Engineer: The starting design is a nanobody against FlgB, a flagellar basal body rod protein from Planctomycetota.

The target sequence is MLNRLFGAGSLSALETMLRFSTERQRVIATNLANVDTRGYRARDLSEGDFRRALDGAFAGRGVPGAFDVREAEDAGALKPGGNNVDLESETAKMVRNGLLHGTAATLLAHQFSLLREAVAGHVIS

The nanobody sequence is QVQLVESGGGVVQPGRSLRLSCAASGSDFRINLMGWYRQAPGKQRELVASILSYGGDTNYADSVKGRFTISRDNSKNTMYLQMNSLKPEDTAVYYCYAVAYRIIGPGTVKVHRYWGQGTQVTVSS

Folding the sequences together gives this model.
Amino acid sequence: MLNRLFGAGSLSALETMLRFSTERQRVIATNLANVDTRGYRARDLSEGDFRRALDGAFAGRGVPGAFDVREAEDAGALKPGGNNVDLESETAKMVRNGLLHGTAATLLAHQFSLLREAVAGHVIS
Amino acid sequence: QVQLVESGGGVVQPGRSLRLSCAASGSDFRINLMGWYRQAPGKQRELVASILSYGGDTNYADSVKGRFTISRDNSKNTMYLQMNSLKPEDTAVYYCYAVAYRIIGPGTVKVHRYWGQGTQVTVSS
Repeated sequence: MLNRLFGAGSLSALETMLRFSTERQRVIATNLANVDTRGYRARDLSEGDFRRALDGAFAGRGVPGAFDVREAEDAGALKPGGNNVDLESETAKMVRNGLLHGTAATLLAHQFSLLREAVAGHVIS
Repeated sequence: QVQLVESGGGVVQPGRSLRLSCAASGSDFRINLMGWYRQAPGKQRELVASILSYGGDTNYADSVKGRFTISRDNSKNTMYLQMNSLKPEDTAVYYCYAVAYRIIGPGTVKVHRYWGQGTQVTVSS
């Protein structure tokens, strides 16, 4: 039971979630900053790449070094001037990504707390 | 709604410094990003710098990197732009800019953009 909670796959998956969400936040922030920049096209990370990385982490294959930045699939309509940033869509993605990051950070902290308690409890009991 | 008040513009000699401030006030929205755009006579408005409210990630136009520094005091909802080594081509009206949002449902946000009135920066002998 304890080993499944602290297996390398679980911690690697949480690390993958943190790395993905951290990098994605920067990409979305750049989109938001460029909302009025002529010719700017919104970018994003791939959710498919994330799912594949997460599956690999659970299977013990480690954490990817980086995620590919691609043109955003859910970008807004092309505005005059060639910009396709949709403020509402990008802001919603940022809020959801922040939730992913916060959840992963909380779960990682909880996993370390459980590990610390298991070591302490194992010694006492 | 959010109100933005700029200050700190003026006339300076080349090579000197100015600090712009933008105080945000208002209710019921979370400010996600603040920044500065500028518009020189006969040119289109362009991004100068931006900063995320949380996490502090910054963006700069290439023309100001290394000379300008954006910062924010979240406790005061005030953003600052330190402009060093000013050049005549930095002459423009500088506009404070903010993106704010409210969560209105699962995965759904309402986003508003706010602009200040502008403050003139003139760099000349």

How does it sit?

Analyst: Every structure and binding effect here is a prediction, with no measurement behind it. Numbering runs sequentially along each chain, without an antibody scheme. The binder lies across a mostly helical surface. Its Leu33, Leu47 and Leu52 cover target Ala29, Leu32, Ala33 and Met94, while Tyr101, Val109 and Val111 in CDR3 cover the stretch from target Leu87 to Val95. Binder Arg113 forms a salt bridge with target Asp36.

Engineer: Binder Leu33 rests on target Leu32 and Ala33, and Gly55 has no steady partner. Would Leu33Met + Gly55Leu change binding?

Analyst: Yes, it is predicted to be much stronger, and both replacements carry forward. Met33 keeps target Leu32, Leu55 reaches target His101, and binder Tyr54 settles against target Gly98. Added nonpolar contact probably helps, though the replacements can't be credited separately.

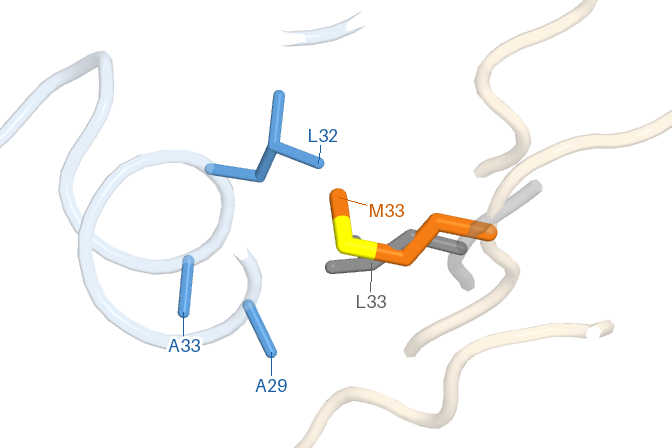
Leu33Met beside target Ala29, Leu32 and Ala33, with the old side chain gray, the new one orange and the target blue. The close-ups each come from a single predicted structure, whose polar contacts are dashed; some don't hold up in repeat predictions, and the text doesn't count them.

Engineer: Binder Asp57 pairs with target Arg26, and Gly107 grazes target Ala92 and Arg96. What happens with Asp57Pro + Gly107Asp?

Analyst: Predicted binding drops sharply. The salt bridge goes, neither new residue makes much contact, and binder Asn59 loses its hydrogen bonds to target Ala29 and Thr30. Those polar losses seem to go uncompensated.

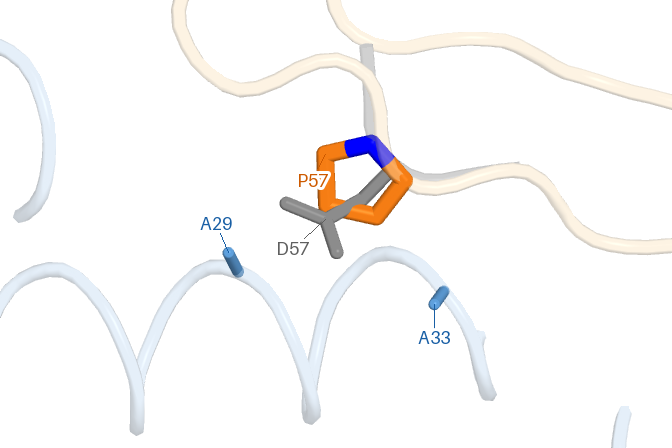
Asp57Pro near target Ala29 and Ala33, with the earlier binder overlaid on the new pose.

Engineer: Asn32 in CDR1 lies against target Met94. Does Asn32Pro gain or lose affinity relative to the best design so far?

Analyst: It loses a great deal of predicted affinity, and no reliable pose emerges. Proline restricts the backbone, which may not suit the loop in this design.

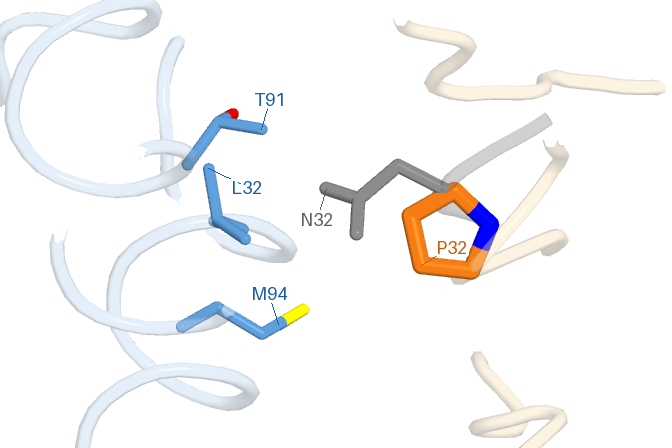
Asn32Pro with target Leu32, Thr91 and Met94.

Engineer: Besides Asn32 on target Met94, binder Tyr54 meets target Gly98 and hydrogen-bonds to His101, while Gly107 and Lys110 only brush the target. True or false: Asn32Ile + Tyr54Ser + Gly107Tyr + Lys110His costs binding.

Analyst: True, the predicted loss is large, and the binder's placement becomes uncertain. Removing the tyrosine ring is one suspect, but no replacement is isolated.

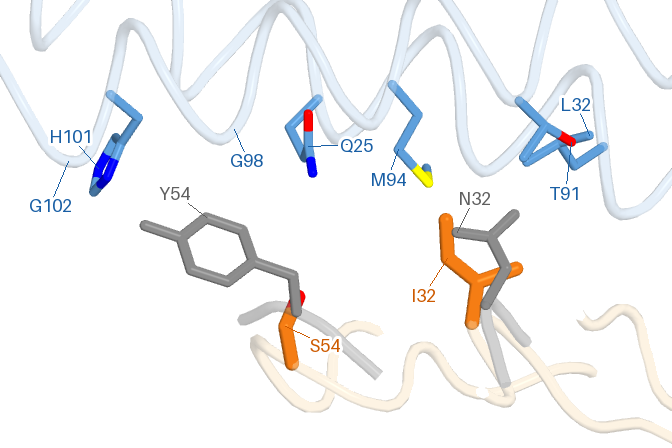
Tyr54Ser and Asn32Ile near target Met94, Gly98 and His101.

Engineer: Binder Tyr54 bonds to target His101, and Asp57 to target Arg26. Claim: Tyr54Phe + Asp57Gly binds better. Agree?

Analyst: Disagree; it is modelled as far worse. Neither position keeps a steady contact. Losing the hydroxyl and the carboxylate together probably leaves CDR2 poorly anchored.

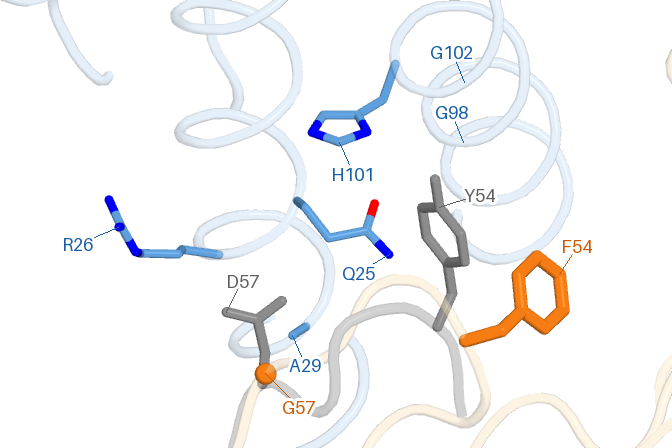
Tyr54Phe and Asp57Gly near target Arg26, Gly98 and His101.

Engineer: Binder Met33, Leu55 and Asp57 meet target Leu32, His101 and Arg26 respectively, and Ile104 has no steady partner. Should Met33Phe + Leu55Gly + Asp57Val + Ile104Pro keep, gain or lose binding?

Analyst: It is expected to lose heavily, with no dependable pose. Several contacting side chains change at once, so the cause is unresolved.

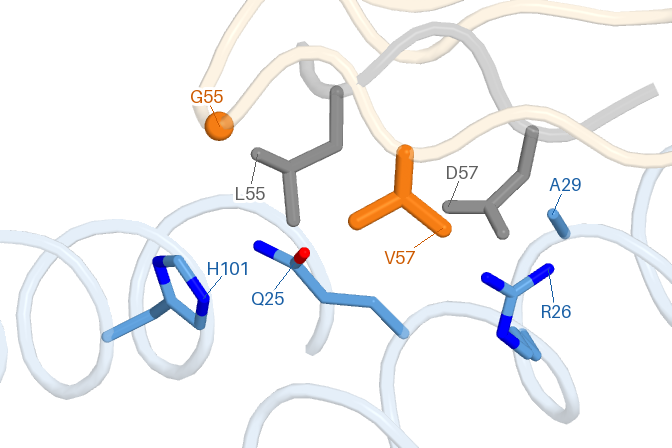
Asp57Val and Leu55Gly near target Gln25, Arg26 and His101.

Engineer: Binder Asp57 still pairs with target Arg26, Val99 lacks a steady contact, Gly107 skims target Ala92 and Arg96, and Lys110 skims target Glu88. Would Asp57Pro + Val99Ile + Gly107Asp + Lys110Arg bind differently?

Analyst: Yes, more strongly in the prediction, and this becomes the best design so far. Pro57 fits against target Gln25, Arg26 and Ala29, and Ile99 reaches target Leu32. Asp107 and Arg110 remain marginal. Since Asp57Pro + Gly107Asp alone fares badly, Ile99, Arg110 or both make the difference, perhaps by adjusting how the binder seats.

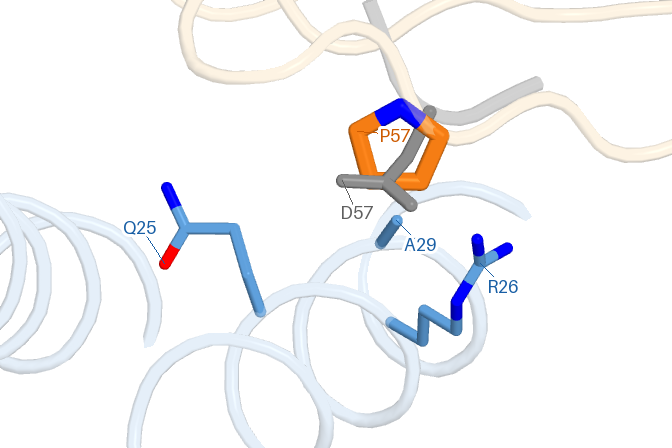
Asp57Pro with target Gln25, Arg26 and Ala29.

Engineer: Binder Arg113 pairs with target Asp36 and leans on Leu87. What does Arg113Phe do?

Analyst: Computed binding falls steeply, and the pose is unresolved. A phenyl ring could cover leucine but cannot pair with aspartate, so the charge probably matters.

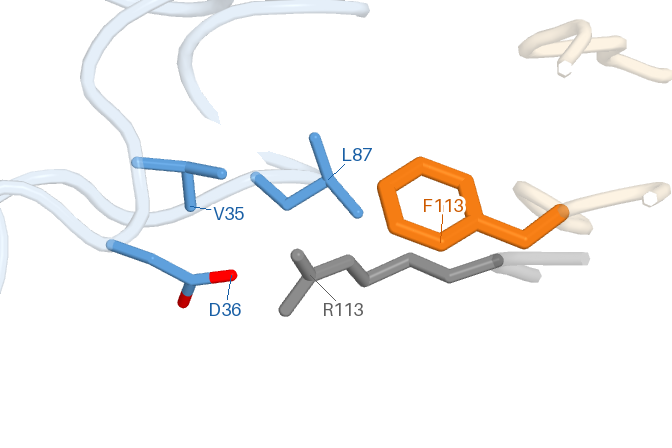
Arg113Phe with target Val35, Asp36 and Leu87.

Engineer: Binder Met33 touches target Leu32 and Ala33, and Leu55 touches target Gln25 and His101. Does Met33Arg + Leu55Asp gain or lose affinity?

Analyst: It loses much of its predicted affinity, and the pose changes. Arg33 bonds to the backbone of target Leu32 and reaches Leu87, while Asp55 finds no stable partner. Charges seem ill suited to these packing positions.

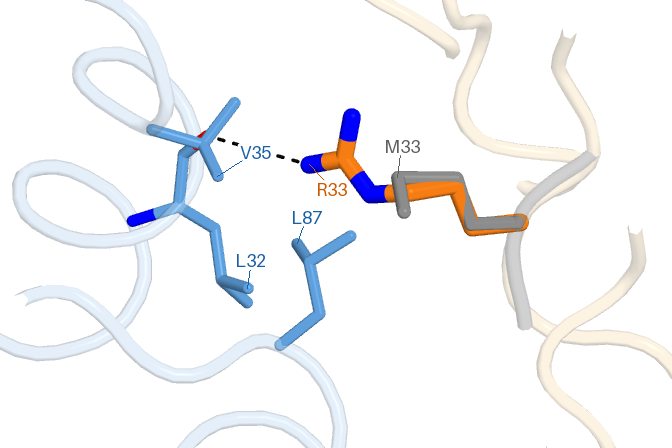
Met33Arg near target Leu32, Val35 and Leu87, with the earlier binder overlaid on the new pose.

Engineer: Ser50 in CDR2 just brushes target Ala33. True or false: Ser50Ile costs binding.

Analyst: True, and by a wide predicted margin. Ile50 contacts target Ala29 and Ala33, but binder Tyr37 and Asn59 lose hydrogen bonds, and Ile99 leaves target Leu32. The extra bulk may prop the surfaces apart.

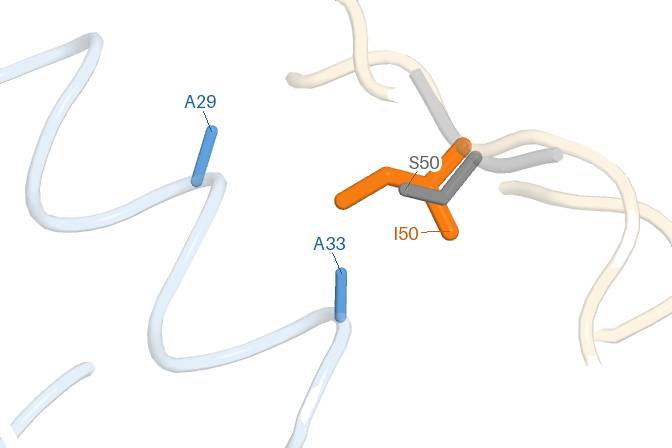
Ser50Ile with target Ala29 and Ala33.

Engineer: Binder Tyr54 and Leu55 flank target His101, Val109 covers target Glu88, Thr91 and Ala92, and Arg113 pairs with target Asp36. Claim: Tyr54Glu + Leu55Arg + Val109Ile + Arg113Trp is better.

Analyst: Disagree; it is predicted to be far worse and has no convincing placement. Disturbing CDR2 and CDR3 together may leave too little to hold it.

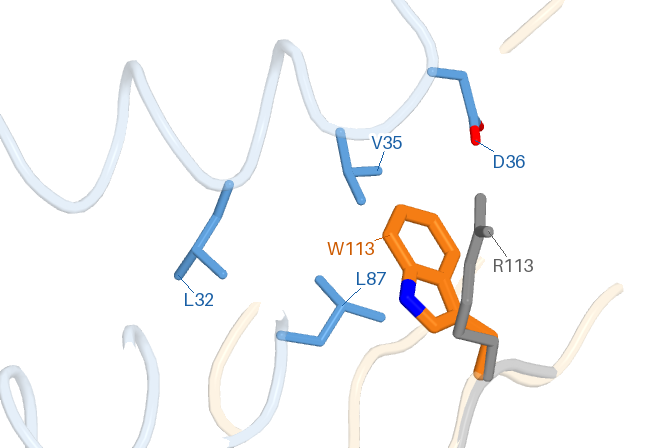
Arg113Trp near target Val35, Asp36 and Leu87, with the variant overlaid on the earlier pose.

Engineer: Binder Arg110 only grazes target Glu88. Is Arg110Tyr expected to keep, gain or lose binding?

Analyst: It is expected to lose a lot. Tyr110 makes no lasting contact, and binder Val111 loses its backbone hydrogen bond to target Glu88. A nearby positive charge may help hold this strand against the glutamate.

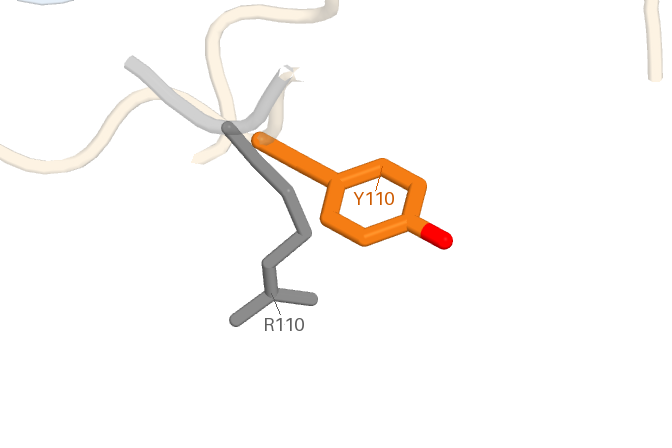
Arg110Tyr, with the earlier binder overlaid on the new pose and no target residue close enough to draw.

Engineer: Binder Leu52 sits among target Gln25, Ala29 and Met94. Would Leu52Gln change binding?

Analyst: Yes, it is predicted to be much weaker. Gln52 keeps target Ala29 and Met94, but binder Tyr54, Pro57 and Asn59 all lose contacts. A polar amide probably fits this largely greasy spot poorly, unsettling CDR2.

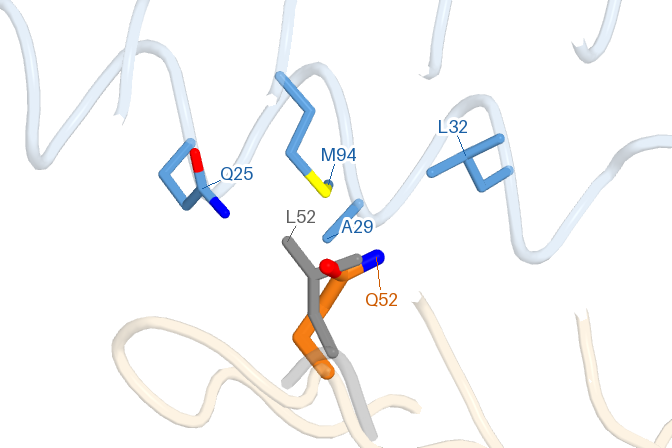
Leu52Gln with target Gln25, Ala29, Leu32 and Met94.

Engineer: Binder Asn32 now hydrogen-bonds to target Thr91 as well as touching Met94. What happens with Asn32Pro in this background?

Analyst: Predicted binding increases, giving a new best design so far. Pro32 keeps target Met94, and binder Tyr54 gains a backbone hydrogen bond to target Gln25, although Ile99 slips off target Leu32. The same replacement fares badly before positions 57, 99, 107 and 110 change, so its effect depends on context. The contacts don't show why.

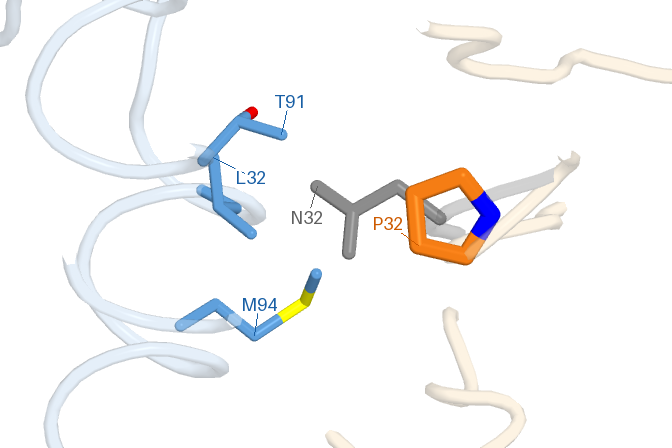
Asn32Pro beside target Leu32, Thr91 and Met94.

Engineer: Binder Arg110 now forms a salt bridge with target Glu88, as Arg113 does with Asp36. Does Arg110His + Arg113His gain or lose affinity?

Analyst: The model shows a large loss and no trustworthy pose. Histidine is shorter and mostly uncharged, so it probably sustains neither bridge.

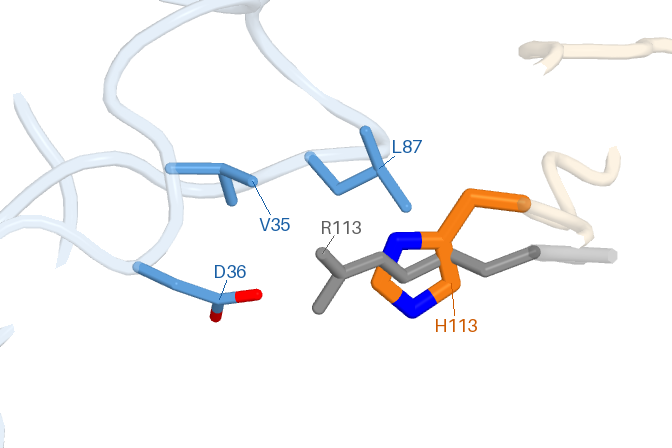
Arg113His with target Val35, Asp36 and Leu87.

Engineer: Binder Tyr54 bonds to target Gln25, His101 and Gly102, Tyr97 skims target Val35, Tyr101 covers target Thr91 and Val95, and Arg113 holds target Asp36. True or false: Tyr54Asp + Tyr97Val + Tyr101Glu + Arg113Ser costs binding.

Analyst: True, severely so in the prediction. The binder sits differently, with Glu101 pairing with target Arg96 and Asp54 drifting toward target Asn3. That new bridge apparently cannot repay the lost rings and arginine.

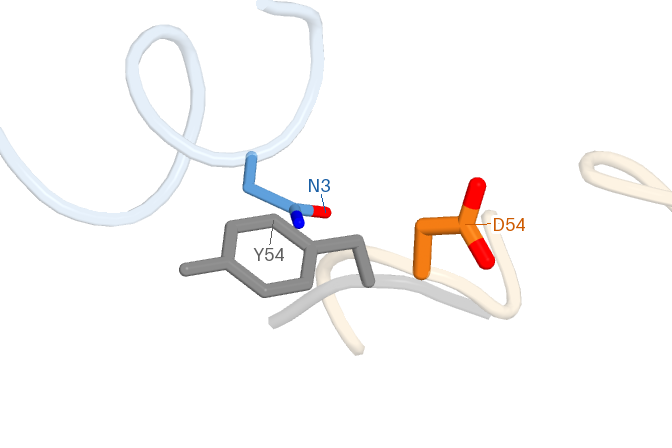
Tyr54Asp near target Asn3, with the earlier binder overlaid on the new pose.

Engineer: Binder Met33 touches target Leu32, Leu55 and Pro57 surround target Gln25, and Asp107 now pairs with target Arg96. Claim: Met33Phe + Leu55Gly + Pro57Ile + Asp107Gly binds better.

Analyst: Disagree; computed binding is far worse. Phe33 spreads over target Ala29, Leu32 and Ala33, and Ile57 reaches target Thr22, but both glycines lose touch. Binder Tyr37, Tyr54 and Asn59 also give up hydrogen bonds, and these losses likely outweigh the added packing.

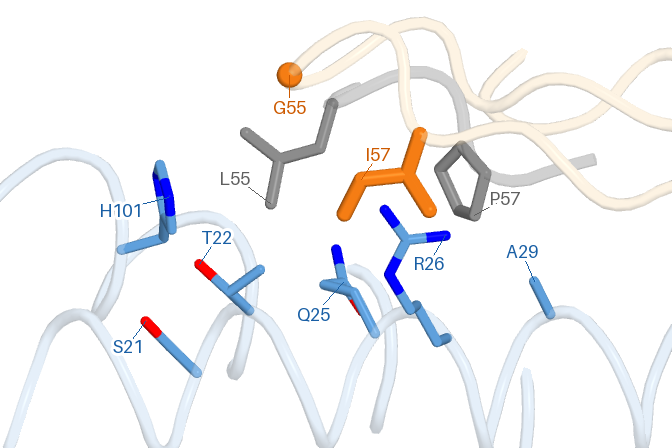
Pro57Ile and Leu55Gly near target Thr22, Gln25, Arg26 and His101.

Engineer: Binder Tyr54 lies on target Gly98 and bonds to Gln25, His101 and Gly102, while Val109 covers target Glu88, Thr91 and Ala92. Should Tyr54Ile + Val109Leu keep, gain or lose binding?

Analyst: It is expected to lose binding. Ile54 keeps the backbone bond to target Gln25 and meets Val95, but lacks a hydroxyl for His101 and Gly102. Leu109 leaves target Glu88, and binder Asp107 loses its salt bridge. Either replacement could be responsible.

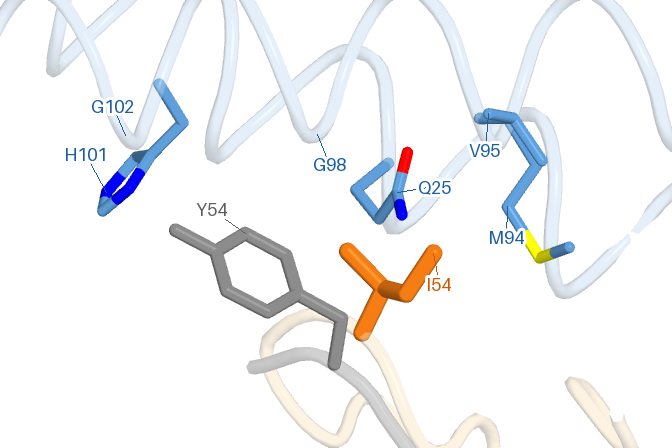
Tyr54Ile near target Gln25, Val95, His101 and Gly102.

Engineer: Which design is best overall?

Analyst: The one carrying Asn32Pro + Leu33Met + Gly55Leu + Asp57Pro + Val99Ile + Gly107Asp + Lys110Arg. It is predicted to bind far better than the start, with a confidently modelled interface.

Its sequence is QVQLVESGGGVVQPGRSLRLSCAASGSDFRIPMMGWYRQAPGKQRELVASILSYLGPTNYADSVKGRFTISRDNSKNTMYLQMNSLKPEDTAVYYCYAIAYRIIGPDTVRVHRYWGQGTQVTVSS

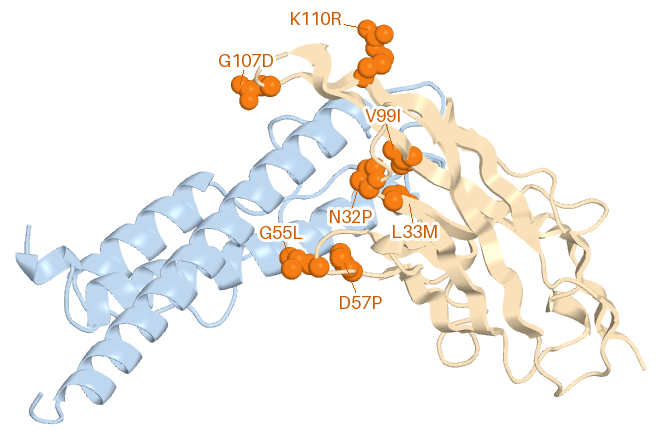
The final complex, with the target pale blue, the binder pale orange and the changed side chains as orange spheres.

Engineer: What does this target want from a binder?

Analyst: The predictions favor a nonpolar center ringed by polar anchors. Binder Pro32, Met33 and Leu52 cover target Ala29, Leu32 and Met94, while Tyr101, Val109 and Val111 cover the helix around target Thr91. Leu55 and Pro57 close around target Gln25, though the prolines at 32 and 57 help only in some backgrounds.

Position 54 appears to need tyrosine, with its ring on target Gly98 and its hydroxyl toward His101, though it is never changed alone. Binder Arg110 and Arg113 answer target Glu88 and Asp36, and Asp107 answers target Arg96.

The predictions argue against a polar side chain at 52, bulk at 50, charges at 33 and 55 together, and aromatic rings in place of those arginines. New packing also tends to disappoint when it costs the hydrogen bonds from binder Tyr37 and Asn59.